Designing a minibinder against a SUI1 domain-containing protein

The starting design is a 64-residue minibinder that rests its first and second helices against a SUI1 domain-containing protein from the Bacteroidota/Chlorobiota group. Every structure and outcome here is computed, and none is measured in an assay.

Target: MKNDKNRRERDGIVYSTSSDFEYQYNQEEEATTLPPQQQNLRVQLDKKSRGGKQVTLITGFIGKDEDLQTLAKLLKTKCGVGGNAKDGEILIQGDFREKIMAVLTDLRYKVKKIGG

Starting design: SGSNMTDAELRQMAEDLIDFKAEYFGGLSKAEVQENVFRDLDDVLSPEDAEKAKAIARELLAQQ

Co-folded model of the target and the binder:
């Protein structure tokens, strides 16, 4: 009689421990890229180079780096020049502010030109 | 759709990319500059033009 109750209590304790098992964070891809209409991009000329070379800087992107790289690739292709992208910023070789504004606007981004 | 670049244009692009990566992102090794340049060439050019430009970039970097 008592032995059967003791076994159920042991099983219950084990299951209680199992129910307290580590709920590890398994949320990958938590950084969600905002749709273009919710982005607030800024386009400006970056005057870092001394050799007379100009760089167009795009800032304000919110989302995954993968999606930033995709946008940067499109801008590089459209402008026909190199660039780099990281940390929500895109650099495009040369002064392509006007073309980049047009491309981003066509993609429905909210975008403002700085300094112009 | 028929917008291939000339060899002279590909060379100029490779030169500009090398200068950009070396000047703008100081502290890169030559191998890192090459890797970054090749990525841009792939992103911007057709596969055929990209391979030509990479060969030119490789030559230019070897001279430095």

On the binder's helix 1, D16, F20, K21, Y24 and F25 meet the target's strands and a nearby loop. On helix 2, D40, D43 and V44 meet a target helix and the stretch that follows it. Each round edits the working design, meaning the best binder so far.

Q: Round 1 makes K21R and N36A. K21 hydrogen-bonds to the backbone of target G83, and N36 grazes target N84. How does the edited binder compare with the working design?

A: It is predicted to bind worse, with no reliable placement on the target. Arginine's broader tip may fit the backbone site less well, but either edit could be responsible. Neither is kept.

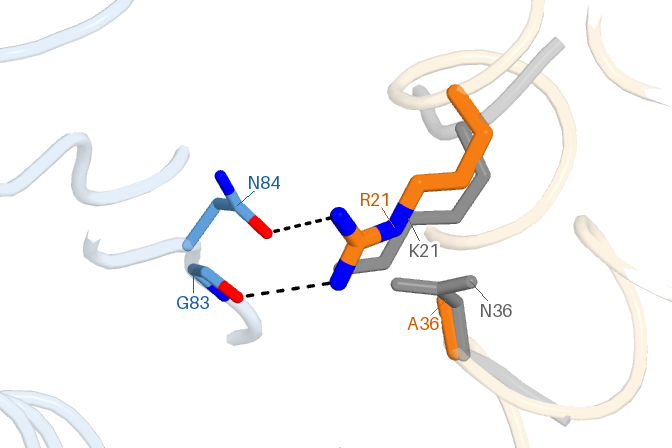
K21R and N36A near target G83 and N84, with old side chains gray, new ones orange and target residues blue. Only one of the repeated predictions is pictured each time, with dashes for its possible hydrogen bonds; the text goes by what most predictions agree on, which may be fewer bonds.

Q: Round 2 makes V44E, where valine nestles against target K76, G80 and V81. Does this variant bind less or more avidly?

A: Far less avidly, by prediction, and its position is uncertain. Burying a carboxylate in this snug spot probably costs more than the nearby lysine can repay. V44 stays.

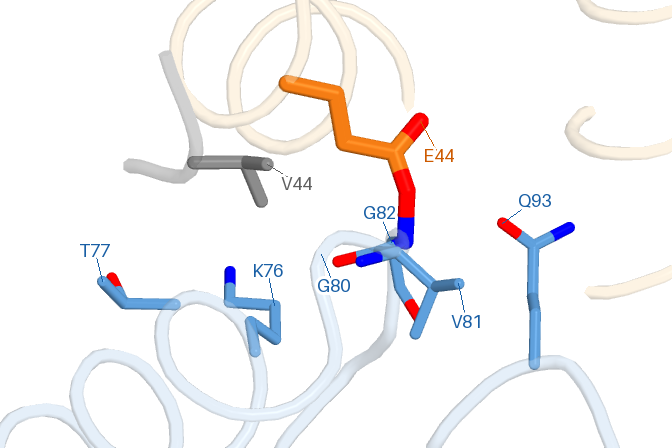
V44E with target K76, T77, G80, V81, G82 and Q93.

Q: Round 3 makes F20N. The phenylalanine lies across target V55, G83 and Q93. Would this help or hurt?

A: Hurt, and badly, in a prediction that yields no dependable pose. A small polar amide likely cannot cover the strand surface as the ring does. F20 stays.

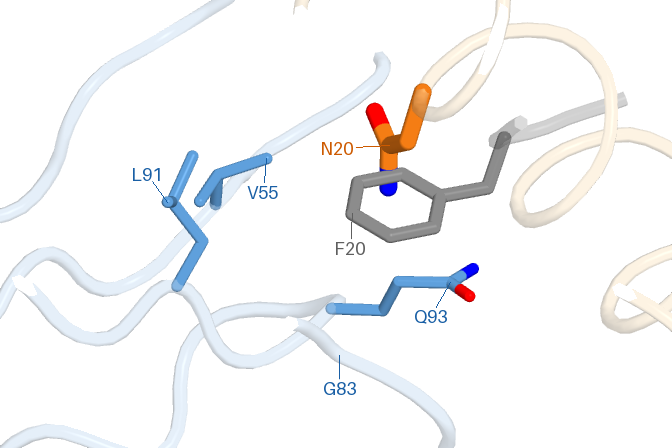
F20N with target V55, G83, L91 and Q93.

Q: For round 4, consider K21T with D43Y. K21 bonds to the target's G83 backbone. D43 leans on target K73 and K76, forms a salt bridge with K76 and has a backbone hydrogen bond to T77. Does the pair raise, lower or preserve binding?

A: It sharply lowers predicted binding, and the new contacts cannot be trusted. Threonine may be too short to reach the backbone, and tyrosine has no charge for the salt bridge. Their shares are unknown, and both are dropped.

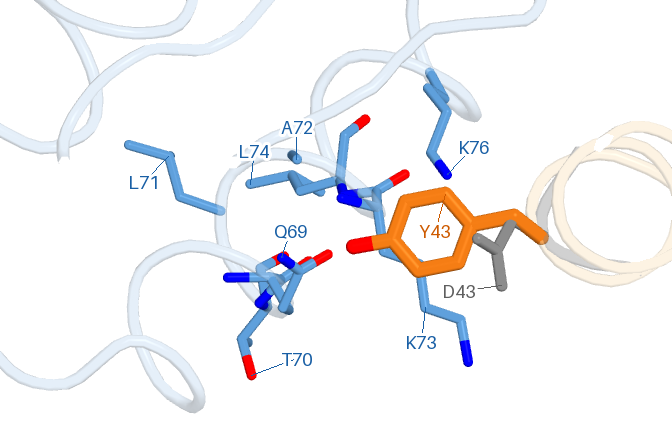
D43Y near target K73 and K76, with the variant laid onto the earlier design's pose.

Q: Round 5 makes D43W alone, replacing the aspartate beside target K73, K76 and T77. How does the binder compare?

A: It is predicted to bind far worse, without a settled pose. Position 43 therefore matters by itself, plausibly because a small acid suits these lysines better than a bulky neutral ring. D43 stays.

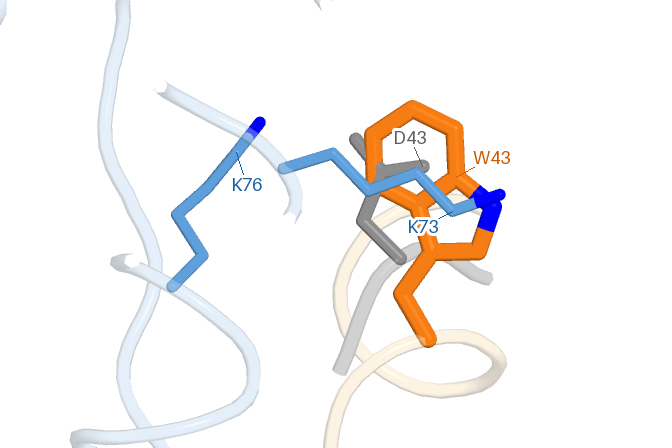
D43W with target K73 and K76.

Q: Round 6 makes N36H, where asparagine only brushes target N84. Is binding less or more avid?

A: About equally avid, as computed. Histidine brushes the same residue, which suggests that neither side chain contributes much. The working design keeps N36.

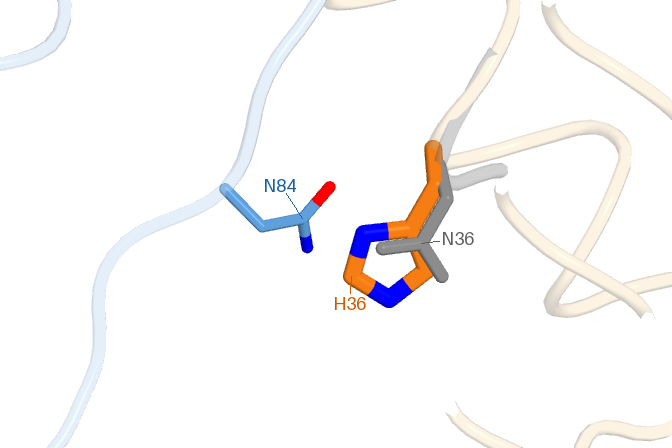
N36H with target N84.

Q: Round 7 makes D40Q. The aspartate forms a salt bridge with target K76, sits against G82 and hydrogen-bonds to the G83 backbone. Would the edit help or hurt?

A: It hurts predicted binding greatly, and no clear arrangement emerges. Glutamine can still form hydrogen bonds, but it is neutral and longer, so it probably cannot satisfy both the lysine and the backbone. D40 stays.

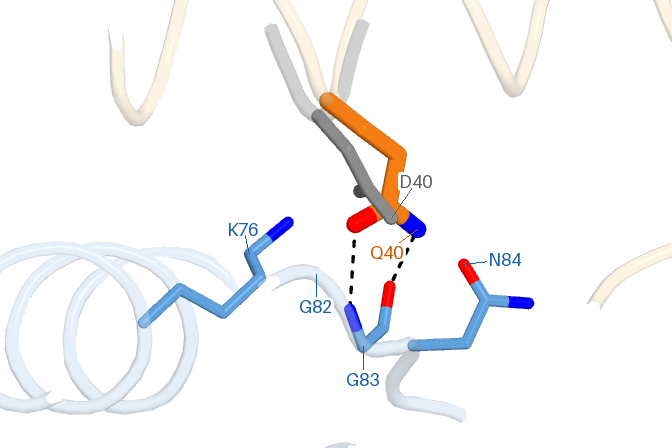
D40Q with target K76, G82, G83 and N84.

Q: For round 8, consider V44F, at the valine touching target K76, G80 and V81. Does it raise, lower or preserve binding?

A: It lowers modelled binding steeply and leaves the pose in doubt. Together with V44E, this suggests that the site needs a side chain that is compact as well as nonpolar. The edit is dropped.

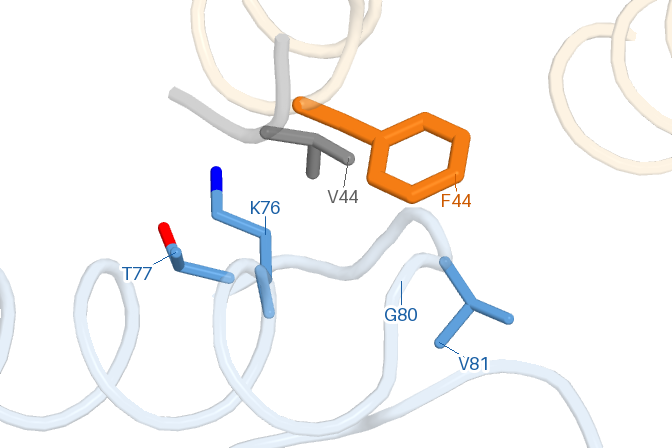
V44F with target K76, T77, G80 and V81.

Q: Round 9 makes F20Y and D43N. F20 covers target V55, G83 and Q93, while D43 pairs with target K76. How does this binder compare?

A: It is expected to bind far worse, and it cannot be placed reliably. Both edits roughly preserve shape, so the added hydroxyl, the lost charge or both may be the cause. Neither is kept.

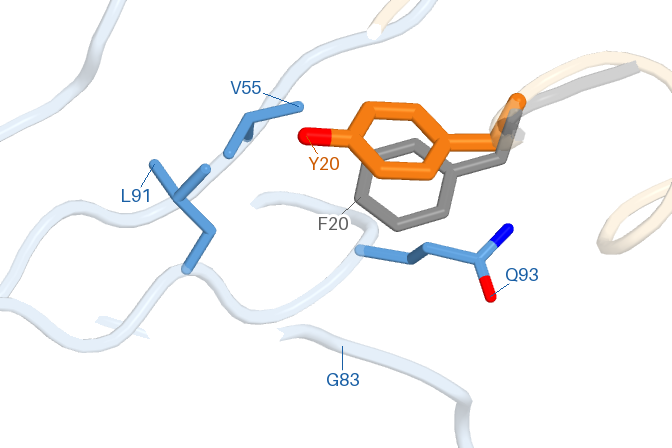
F20Y near target V55, G83, L91 and Q93, with the variant laid onto the earlier design's pose.

Q: Round 10 makes G2L and L17M. G2, in a loop, has no lasting target contact, and L17, on helix 1, skims target G82 and Q93. Does the variant bind less or more avidly?

A: Far more avidly, by prediction. L2 just reaches target G80, and M17 lightly touches target V81, G82 and Q93. They may add nonpolar cover around the target loop, though such faint contacts hardly explain so large a gain. Neither edit can be credited alone, and both enter the working design.

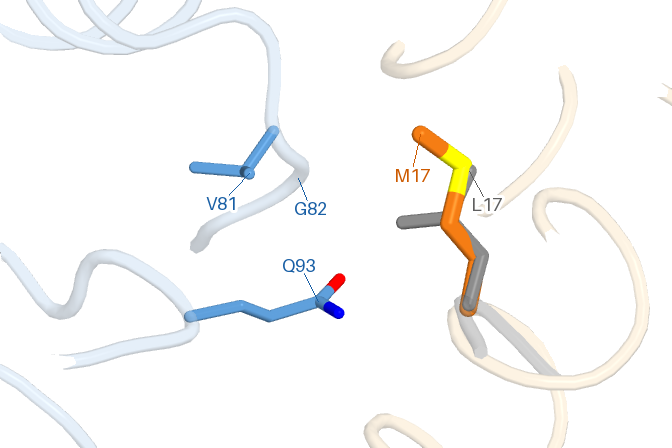
L17M with target V81, G82 and Q93.

Q: Round 11 makes D43W in this updated design, where the aspartate still engages target K73, K76 and T77. Would it help or hurt here?

A: Hurt, with a large predicted loss. Tryptophan rests against both lysines, but the salt bridge to K76 and the backbone hydrogen bond to T77 are gone. Packing apparently cannot replace those polar links, and D43 stays.

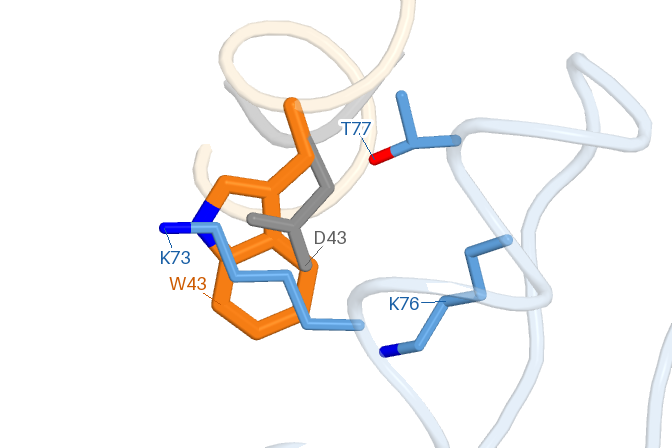
D43W with target K73, K76 and T77.

Q: For round 12, consider E23N on helix 1, where glutamate makes glancing contact with target R50 and K53. Does it raise, lower or preserve binding?

A: It raises predicted binding. N23 has no consistent target contact, but binder D16 gains a salt bridge with target K53. Removing the glutamate may free that lysine for a better-placed partner. E23N is carried forward.

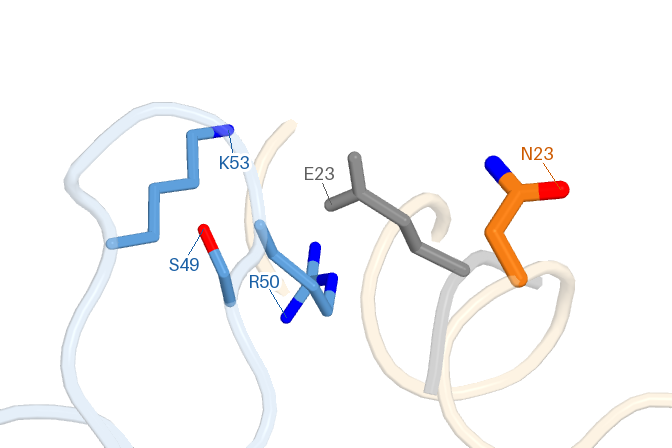
E23N with target S49, R50 and K53.

Q: Round 13 makes F25I, where the ring presses on target N84 and L91. How does the binder compare with the working design?

A: It is predicted to bind better. I25 keeps the contact with target N84 and gives up L91, while binder F20 now reaches N84 too. The smaller side chain may let F20 settle more fully onto the strands. F25I is kept.

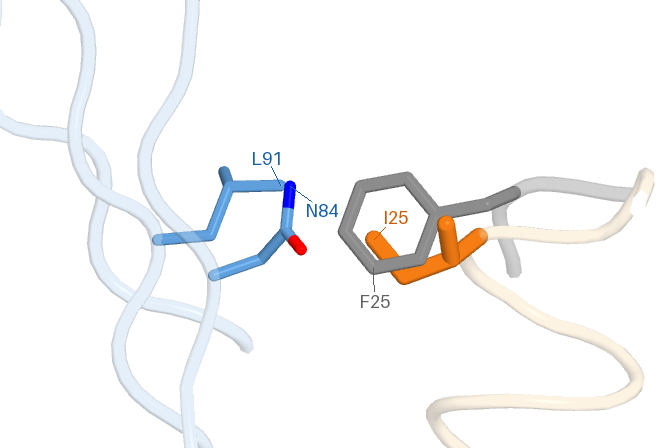
F25I with target N84 and L91.

Q: Round 14 makes F20D. The ring now spans target V55, G83, N84, L91 and Q93. Does this variant bind less or more avidly?

A: Far less avidly, as modelled, with no trustworthy pose. Aspartate likely leaves the patch uncovered and puts a charge beside nonpolar side chains. F20 stays.

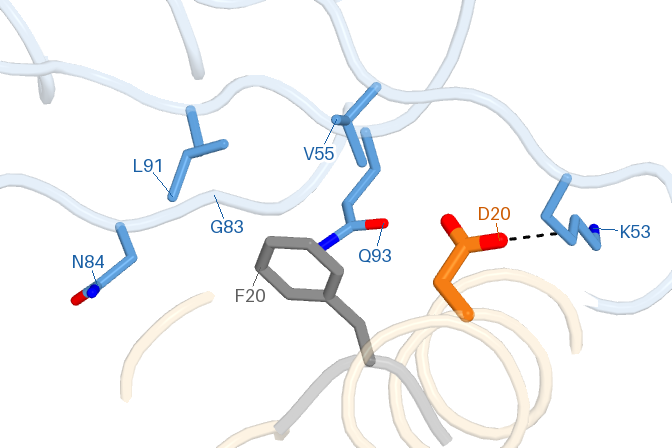
F20D with target K53, V55, G83, N84, L91 and Q93.

Q: Round 15 makes F20N and Y24K. F20 covers the same strand patch, while Y24 hydrogen-bonds to target D46 and lies against K48 and V55. Would the pair help or hurt?

A: It severely hurts computed binding, and the placement is unclear. Both rings around target V55 are removed, and lysine may be repelled by target K48. F20N was very damaging alone, so the effect of Y24K remains unknown. Both are dropped.

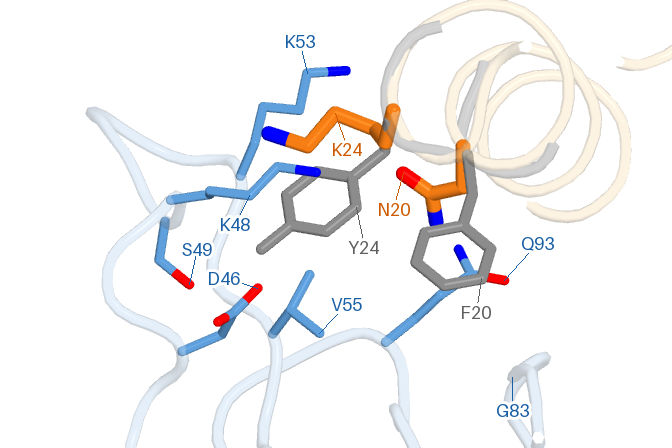
F20N and Y24K near target D46, K48, V55, G83 and Q93, with the variant laid onto the earlier design's pose.

Q: For round 16, consider F20P, again at the ring that lies across the target's strands. Does it raise, lower or preserve binding?

A: It greatly lowers predicted binding. The binder shifts, and P20 makes no stable contact. Binder K21 loses its bond to the target's G83 backbone, and binder Y24 loses its hold on target D46 and K48. Besides removing the aromatic surface, proline may distort helix 1. F20 stays.

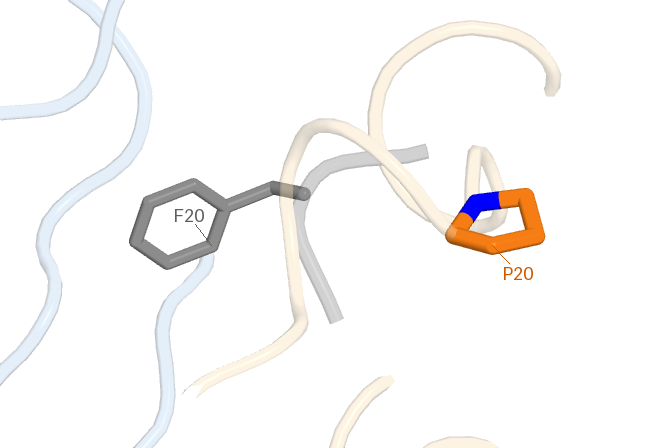
F20P, with the old binder laid onto the new pose and no target residue close enough to draw.

Q: Round 17 makes D7E, at a helix 1 position with no regular target contact. How does the binder compare?

A: It is predicted to bind comparably. E7 also stays clear of the target, so a longer side chain with the same charge probably changes little. D7 stays.

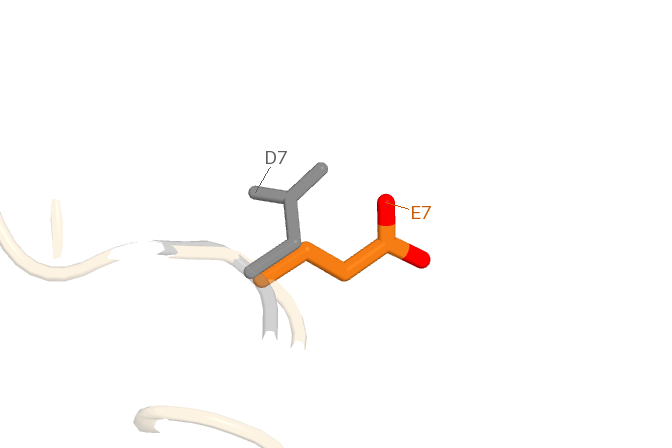
D7E, with no target residue close enough to draw.

The best design overall carries G2L, L17M, E23N and F25I. It is predicted to bind far better than the start, and its interface is modelled with confidence. In this complex, binder L2 rests on target G80, and the salt bridge to target K53 comes from binder D19.

Final design: SLSNMTDAELRQMAEDMIDFKANYIGGLSKAEVQENVFRDLDDVLSPEDAEKAKAIARELLAQQ

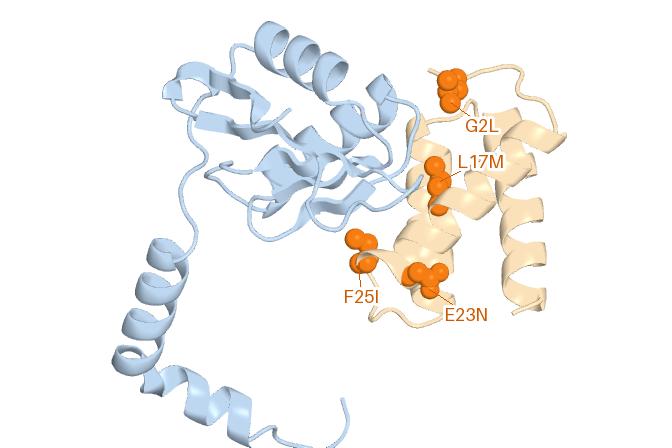
The whole final complex, with the target pale blue, the binder pale orange and side chains that differ from the start as orange spheres.

On binder helix 1, the predictions favor phenylalanine at 20 to cover the target's strands. K21 and Y24 supply hydrogen bonds beside it, though neither is tested alone. Isoleucine is preferred to phenylalanine at 25, and neutral asparagine to glutamate at 23. Nonpolar L2 and M17 are favored as a pair near the target's G80 to G82 loop.

On helix 2, the predictions favor aspartates at 40 and 43 to pair with target K76, and a compact nonpolar valine at 44. Binder positions 7 and 36 tolerate the single edits tried. The things to avoid are a small polar residue or proline at 20, the loss of either acid at 40 or 43, and charge or bulk at 44.